A nanobody against a PUA-like domain

The surface that our nanobody covered was mostly beta strand, bordered by a helix and the target's C-terminal tail, with a mix of aromatic, aliphatic and charged side chains. It belonged to a PUA-like domain-containing protein from Bacillota. Every structure and outcome here came from a computed view of the interface, and none from the bench.

The target was: MIHELKTWSEYFHKLKTEEKTFEVRKNDRNFKVGDLLLLREYNPNTGYTNEVCWRKITYILDDPNFVKDGFVILGIKNAEVFF

The starting nanobody was: QVQLVESGGGPVEAGGSLRLSCAASGRTFDRYNYAWFRQAPGKEREFLSVLYSRPDYASIADSVKGRFTMSRDPAKITVYLQMNGLKPEDTAVYYCAARRISGDPTSLSAEGFDDWGQGTQVTVSS

Co-folded model of the target and the binder:
Amino acid sequence: MIHELKTWSEYFHKLKTEEKTFEVRKNDRNFKVGDLLLLREYNPNTGYTNEVCWRKITYILDDPNFVKDGFVILGIKNAEVFF
Amino acid sequence: QVQLVESGGGPVEAGGSLRLSCAASGRTFDRYNYAWFRQAPGKEREFLSVLYSRPDYASIADSVKGRFTMSRDPAKITVYLQMNGLKPEDTAVYYCAARRISGDPTSLSAEGFDDWGQGTQVTVSS
């Protein structure tokens, strides 16, 4: 499955450089390992910047001992697109 | 490189619909991501939609989401933009664009696309 997600510019830049390799999200999309994320950069003052990156979910942490109820932590890697 | 030829533009009344077509050249249709842009007089080209081939997925700009949809017909080597609920503000030249698929497709701005059609005029009257 493909999930298109708004991503604030501050976090988007770190995701794009791979300094940040995870996402913290509401558990409202039925995320699964192997799903693809289309992360769209969003500036709160100007809106979408038209910068994007594709990521693949490799891990889901939803243990209530470590993650607030209603949220998940998604481990992600680059989703390579080739011909 | 791919050659792109748009068609289907023209005058339309507000509230009406149009379907734009973009015929692509060559047997490498699935090696490109295709996009629609538009340009109103005195403005920069505005991203409307992109159709990824891998994964097969269409992303639509929020400004036209719910009114515009993008699709393709591989048998006809053609991508489409279905435009519904047209408004005078949609008046523009509409462009089809293509970018060869690479390992990291990172931008949906006009500078991120290499091949362009010549455009088709859409004019929405009140």

Numbering ran sequentially along each chain, without an antibody scheme. In the binder's CDR2, Y52, P55 and Y57 gathered around target W54, R54 leaned on target F82, and Y57 and S59 hydrogen-bonded to target E4. In CDR3, I101 met target F83, S107 hydrogen-bonded to target E51, and T106 and L108 paired backbone to backbone with target V52 and N50. Each mutant was made from, and compared with, the best design so far: the baseline. All swaps were in the binder.

The first mutant, R31F, Y52L and S102Y, came out far behind in the prediction. Binder positions 31 and 102 had made no steady contact, while Y52 had rested against target W54. Leucine kept the greasy character but gave up the ring, a plausible cost, although the mutant could not be placed reliably enough to tell.

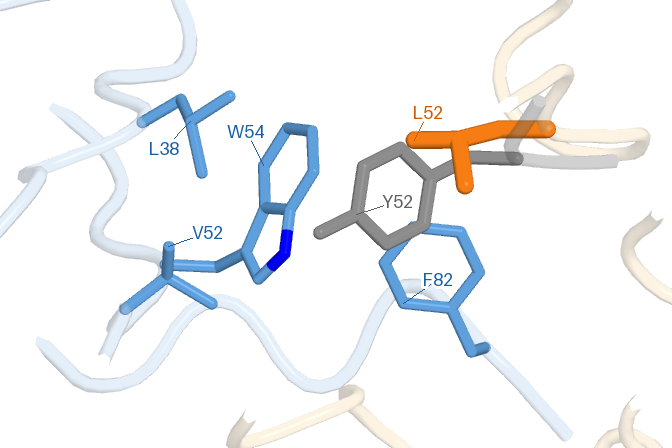
Y52L is shown with the old side chain gray, the new one orange, and target L38, V52, W54 and F82 blue. Each close-up shows one of several predicted models, with close polar atoms joined by dashes; the text counts only contacts that most of the models share.

R31Y, Y52V and L108D together also fell far behind, with no dependable pose. Valine shortened the side chain facing target W54, and aspartate put a charge where leucine had lain against target N50 and V52. Either could have spoiled the packing.

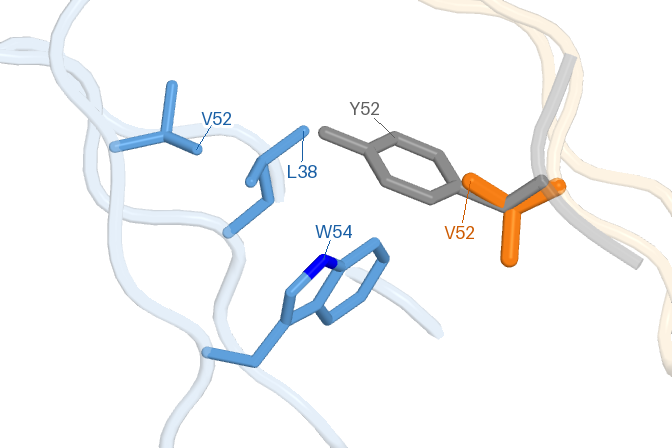
Y52V is overlaid on the earlier pose, near target L38, V52 and W54.

With R54Y, S102T and S107E, the design came out behind, and its placement was uncertain. The arginine beside target F82 was gone, and glutamate replaced the serine that had bonded to target E51. Repulsion between the two acids was one possible reason.

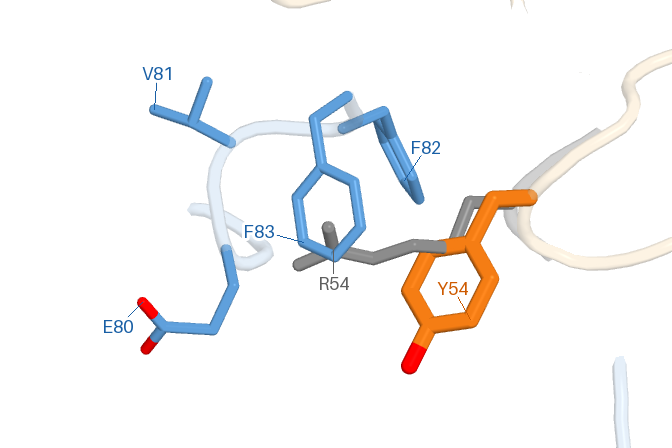
R54Y appears beside target E80, V81, F82 and F83.

The prediction put D30R, Y57Q and S102G behind the baseline. Of these binder positions, only 57 had been steadily engaged, touching target I2, L38 and W54 and bonding to E4. Glutamine probably covered that nonpolar patch less well, but no trustworthy pose emerged to confirm it.

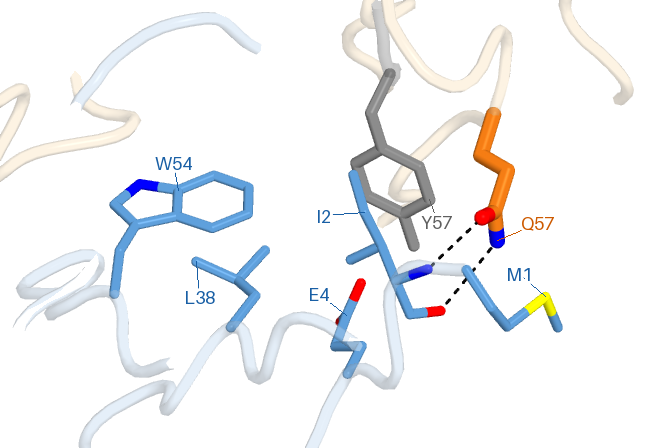
Y57Q is drawn with target I2, E4, L38 and W54.

A mutant carrying Y52E, S59G and S102A finished far behind and found no convincing position on the target. It traded the ring against target W54 for an acid and removed a hydroxyl that had bonded to target E4. Burying a charge is generally costly, though the swaps could not be judged separately.

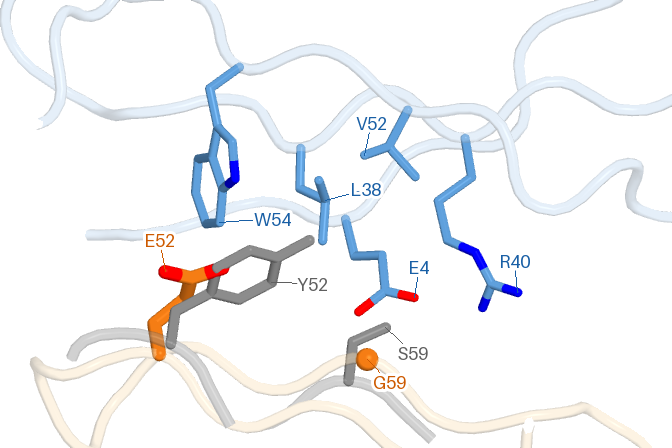
Y52E and S59G are overlaid on the earlier pose, with target E4, R40 and W54.

R54H, T106V and S109T came out about level. Histidine only grazed the target's tail, and binder position 109 stayed peripheral. Binder V106 lost threonine's contact with target K16 but nestled against target V52 and kept the backbone bond, which needs no side-chain hydroxyl. Binder D62 gained a salt bridge to target R40, perhaps offset by binder K65 approaching that same positive charge. The baseline stayed.

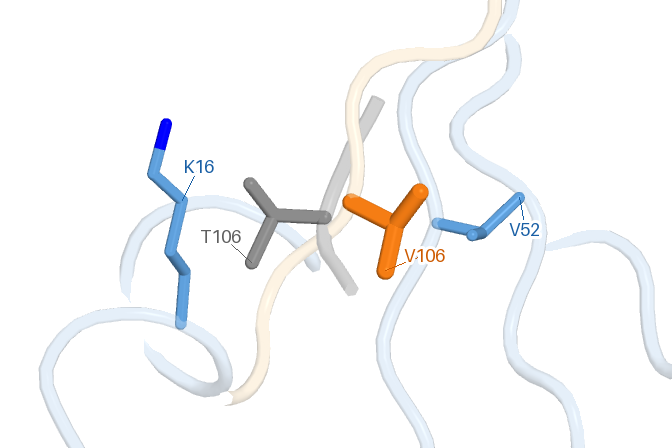
T106V is shown with target K16 and V52.

D104P alone came out behind. The aspartate had had no steady partner, whereas proline reached target F83 and binder P105 met target W54. Meanwhile binder Y57 lost touch with target L38. A stiffer CDR3 may have shifted the wider fit, so new contacts were no guarantee of progress.

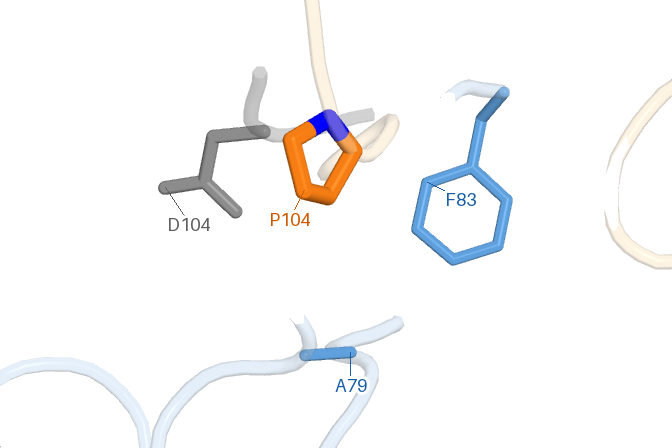
D104P appears with target A79 and F83.

R54V made no real difference to the prediction. Valine lay against target F83 where arginine had lain against F82, suggesting that this position needed neither length nor positive charge. The swap was not kept in this round.

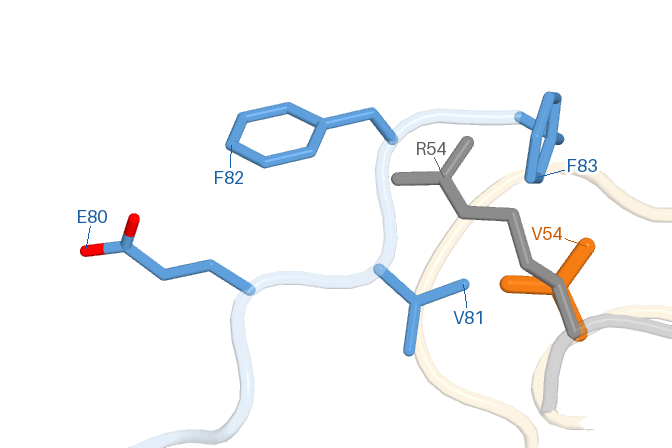
R54V is drawn beside target V81, F82 and F83.

I101V, S107Y and L108S trailed the baseline, without a reliable pose. These swaps trimmed the side chain on target F83, replaced the small hydrogen-bonding partner of target E51, and removed the leucine covering target N50 and V52. Any of them might have loosened CDR3.

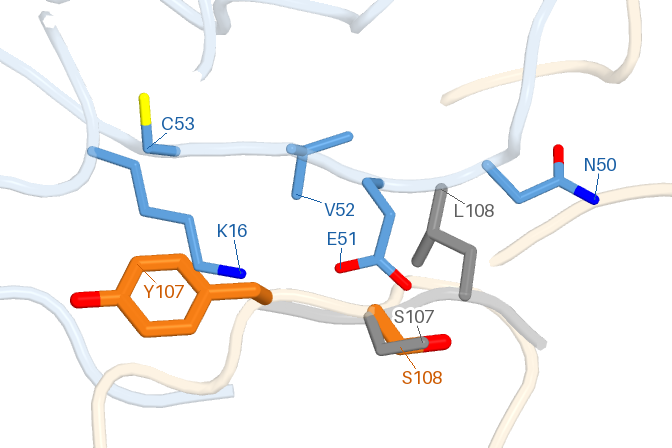
L108S and S107Y are shown near target N50, E51 and V52.

Y52K, Y57F and S107D landed far behind. Lysine brought a charge to the position facing target W54, phenylalanine lacked the hydroxyl for target E4, and aspartate threatened to repel target E51. With the complex poorly defined, these remained suspicions.

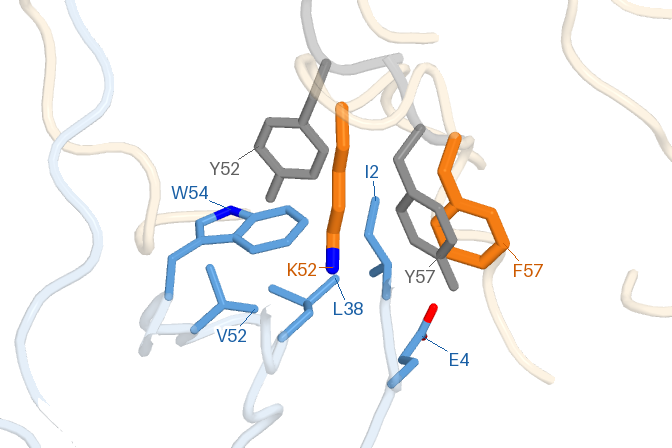
Y57F and Y52K are overlaid on the earlier pose, with target I2, E4, L38 and W54.

The single swap P55V came out far ahead in the prediction and became the baseline. Proline had touched target I2, L36 and W54; valine kept I2 and reached F83 in the tail. Binder I60 gained a backbone hydrogen bond to target R40, while binder R54 and Y57 gave up packing against target F82 and W54, respectively. Proline's ring restricts the backbone, so valine plausibly let CDR2 settle differently while keeping the site nonpolar.

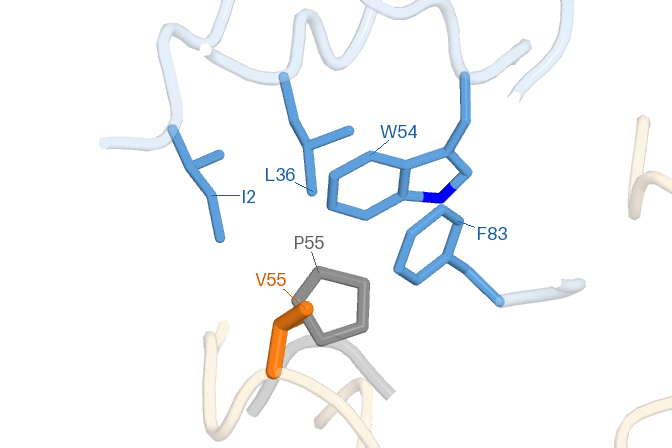
P55V is shown among target I2, L36, W54 and F83.

On that new baseline, S107Y came out behind. Tyrosine lay against target E51 instead of hydrogen-bonding to it, and binder R54 lost contact with target V81. Both side chains carry a hydroxyl, but serine apparently held it at a better distance for the acid.

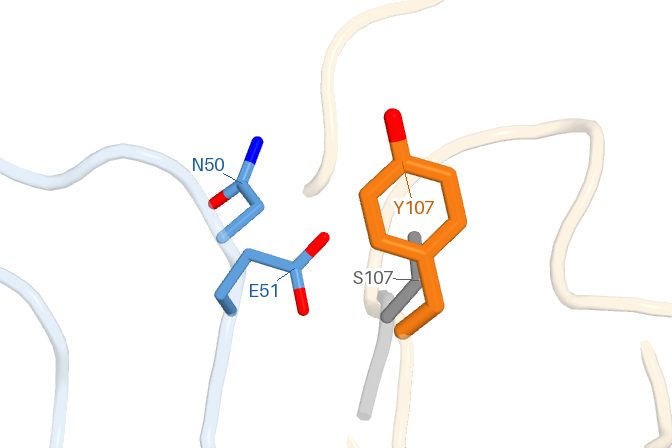
S107Y appears next to target N50 and E51.

Y52Q dropped the design far behind. Glutamine still touched target W54 and reached F82, but lost target L38, which tyrosine covered in this baseline. Binder V55 came away from target F83, and binder F47 from target N50. New hydrogen bonds from binder R54 and D104 to the tail's backbone did not make up the difference. As a lone swap, this argued that a broad ring suited position 52.

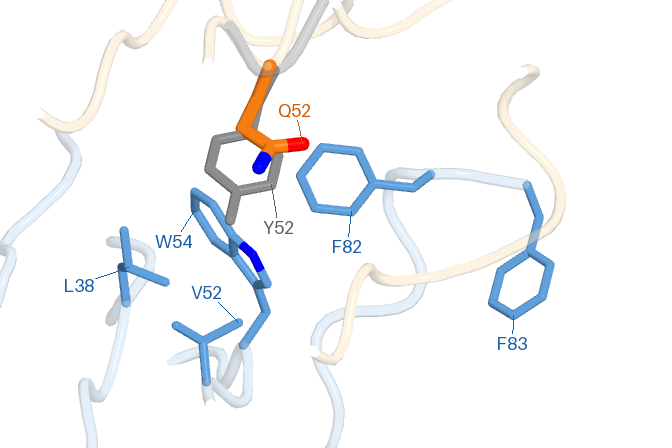
Y52Q is drawn with target L38, W54, F82 and F83.

L108I ran about even with the baseline and was set aside. Isoleucine kept the backbone bond and packing with target N50 but lost target V52. Elsewhere, binder V55 and D104 gained contacts with target W54 as binder I60 lost its bond to target R40. A similar aliphatic side chain seemed acceptable here.

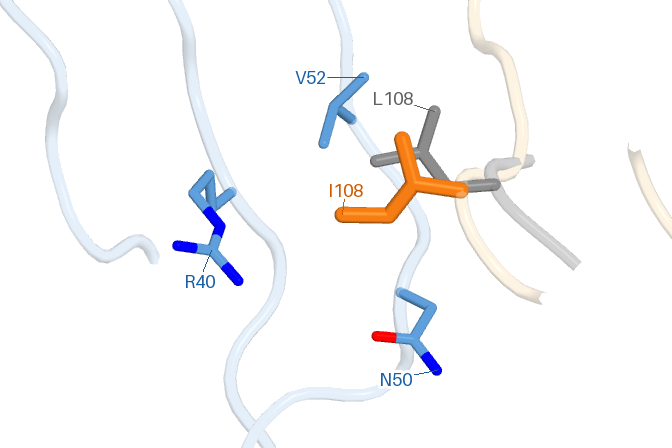
L108I is shown with target R40, N50 and V52.

Y57H, S102W and G103P came out far behind. Histidine retained target I2 and the bond to E4, but no longer reached L38. In CDR3, tryptophan merely brushed the target's tail and proline made no lasting contact. The smaller ring or the loss of a flexible glycine might have mattered, but the contacts hardly explained so large a drop.

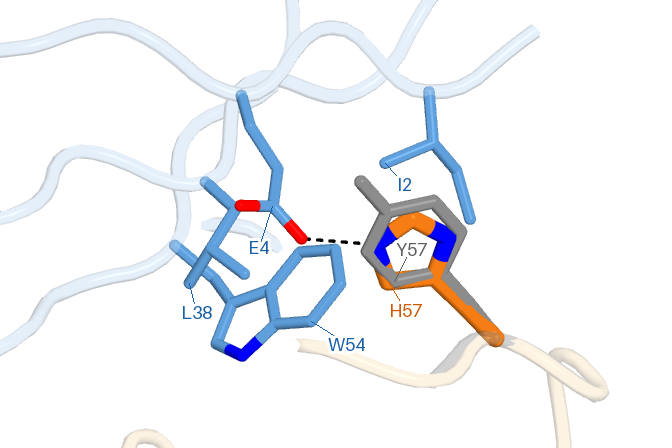
Y57H appears among target I2, E4, L38 and W54.

Y52F, Y57F and T106F left the prediction about where it was, and the baseline stood. Binder F52 still covered target L38 and W54, binder F57 kept target I2 and L38 without the E4 bond, and binder F106 preserved the backbone pairing with target V52. The tyrosines' rings thus seemed more important than their hydroxyls, although gains such as a bond from binder S59 to target R40 could have masked a cost.

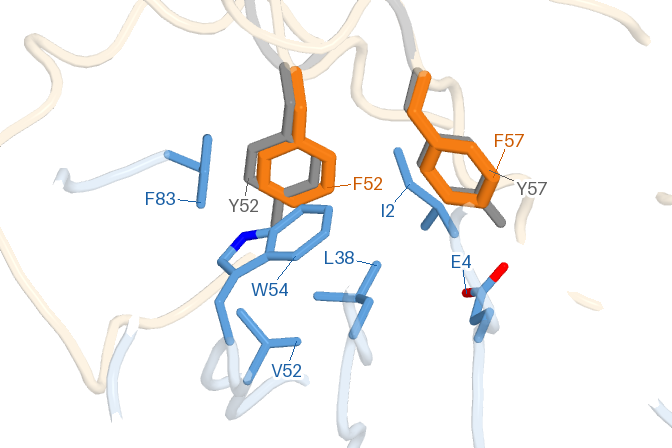
Y57F and Y52F are drawn with target I2, E4, L38 and W54.

Y52F, R54V and S109R came out ahead, and all three entered the baseline. Binder F52 added target F83 to L38 and W54. Binder V54 also met F83, giving up arginine's contact with target V81 and its bond to the F82 backbone, while binder V55 gained target W54. Binder R109 only skimmed target T49, N50 and E51. A fuller nonpolar cluster around the tail was a reasonable explanation, but no single swap could claim the gain.

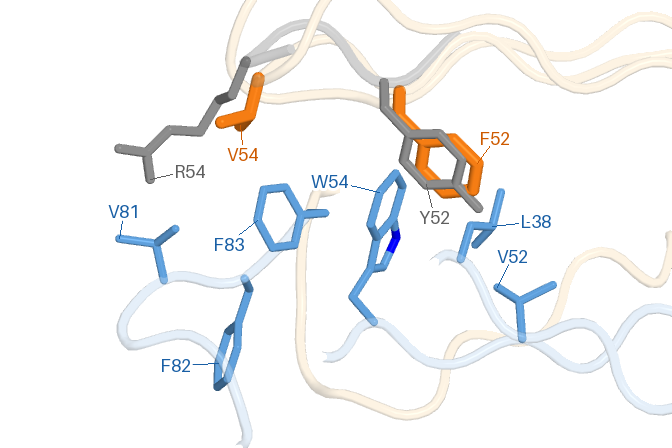
Y52F and R54V are shown with target L38, W54, F82 and F83.

F52D, Y57F and R109G fell far behind that baseline and yielded no credible pose. Y57F had been tolerated in other company, and binder R109 had made only glancing contact. Suspicion therefore fell mainly on aspartate, a small charged group replacing the ring among target L38, W54 and F83.

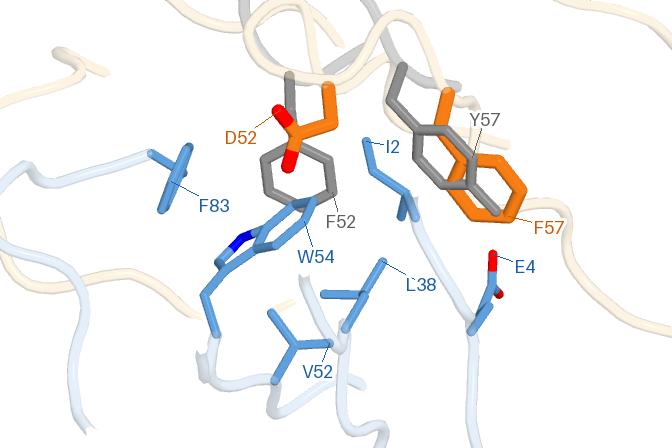
F52D and Y57F are overlaid on the earlier pose, with target E4, L38, W54 and F83.

The best design overall carried Y52F, R54V, P55V and S109R. It came out far ahead of the start, with a confidently predicted interface.

Its sequence was: QVQLVESGGGPVEAGGSLRLSCAASGRTFDRYNYAWFRQAPGKEREFLSVLFSVVDYASIADSVKGRFTMSRDPAKITVYLQMNGLKPEDTAVYYCAARRISGDPTSLRAEGFDDWGQGTQVTVSS

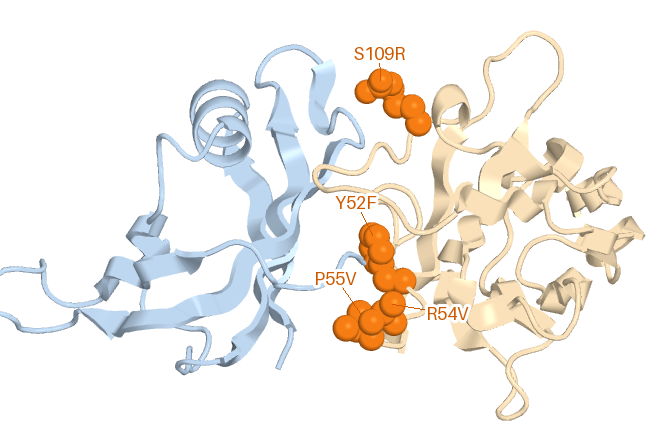
The final complex is shown with the target pale blue, the binder pale orange, and side chains that differ from the start as orange spheres.

So what did this target want? The predictions favored a nonpolar CDR2 face over target I2, L38, W54 and F83. On the binder, that meant tyrosine or phenylalanine at 52 and 57, and valine in place of proline at 55, the clearest single improvement. Valine fitted at 54, though alone it was neutral, and binder Y57 and S59 supplied hydrogen bonds to target E4.

In CDR3, the favored design paired the backbones of 106 and 108 with target V52 and N50. Position 106 tolerated varied side chains, 107 did best as a small serine bonding to target E51, and 108 accepted leucine or isoleucine. Binder I101 lay against the tail's phenylalanines, and binder D104 formed a salt bridge with target R55. The predictions disfavored proline at 104, tyrosine at 107 and, less certainly, acids at 107. Above all, they argued for keeping an aromatic ring at binder position 52, since every mutant without one came out far behind.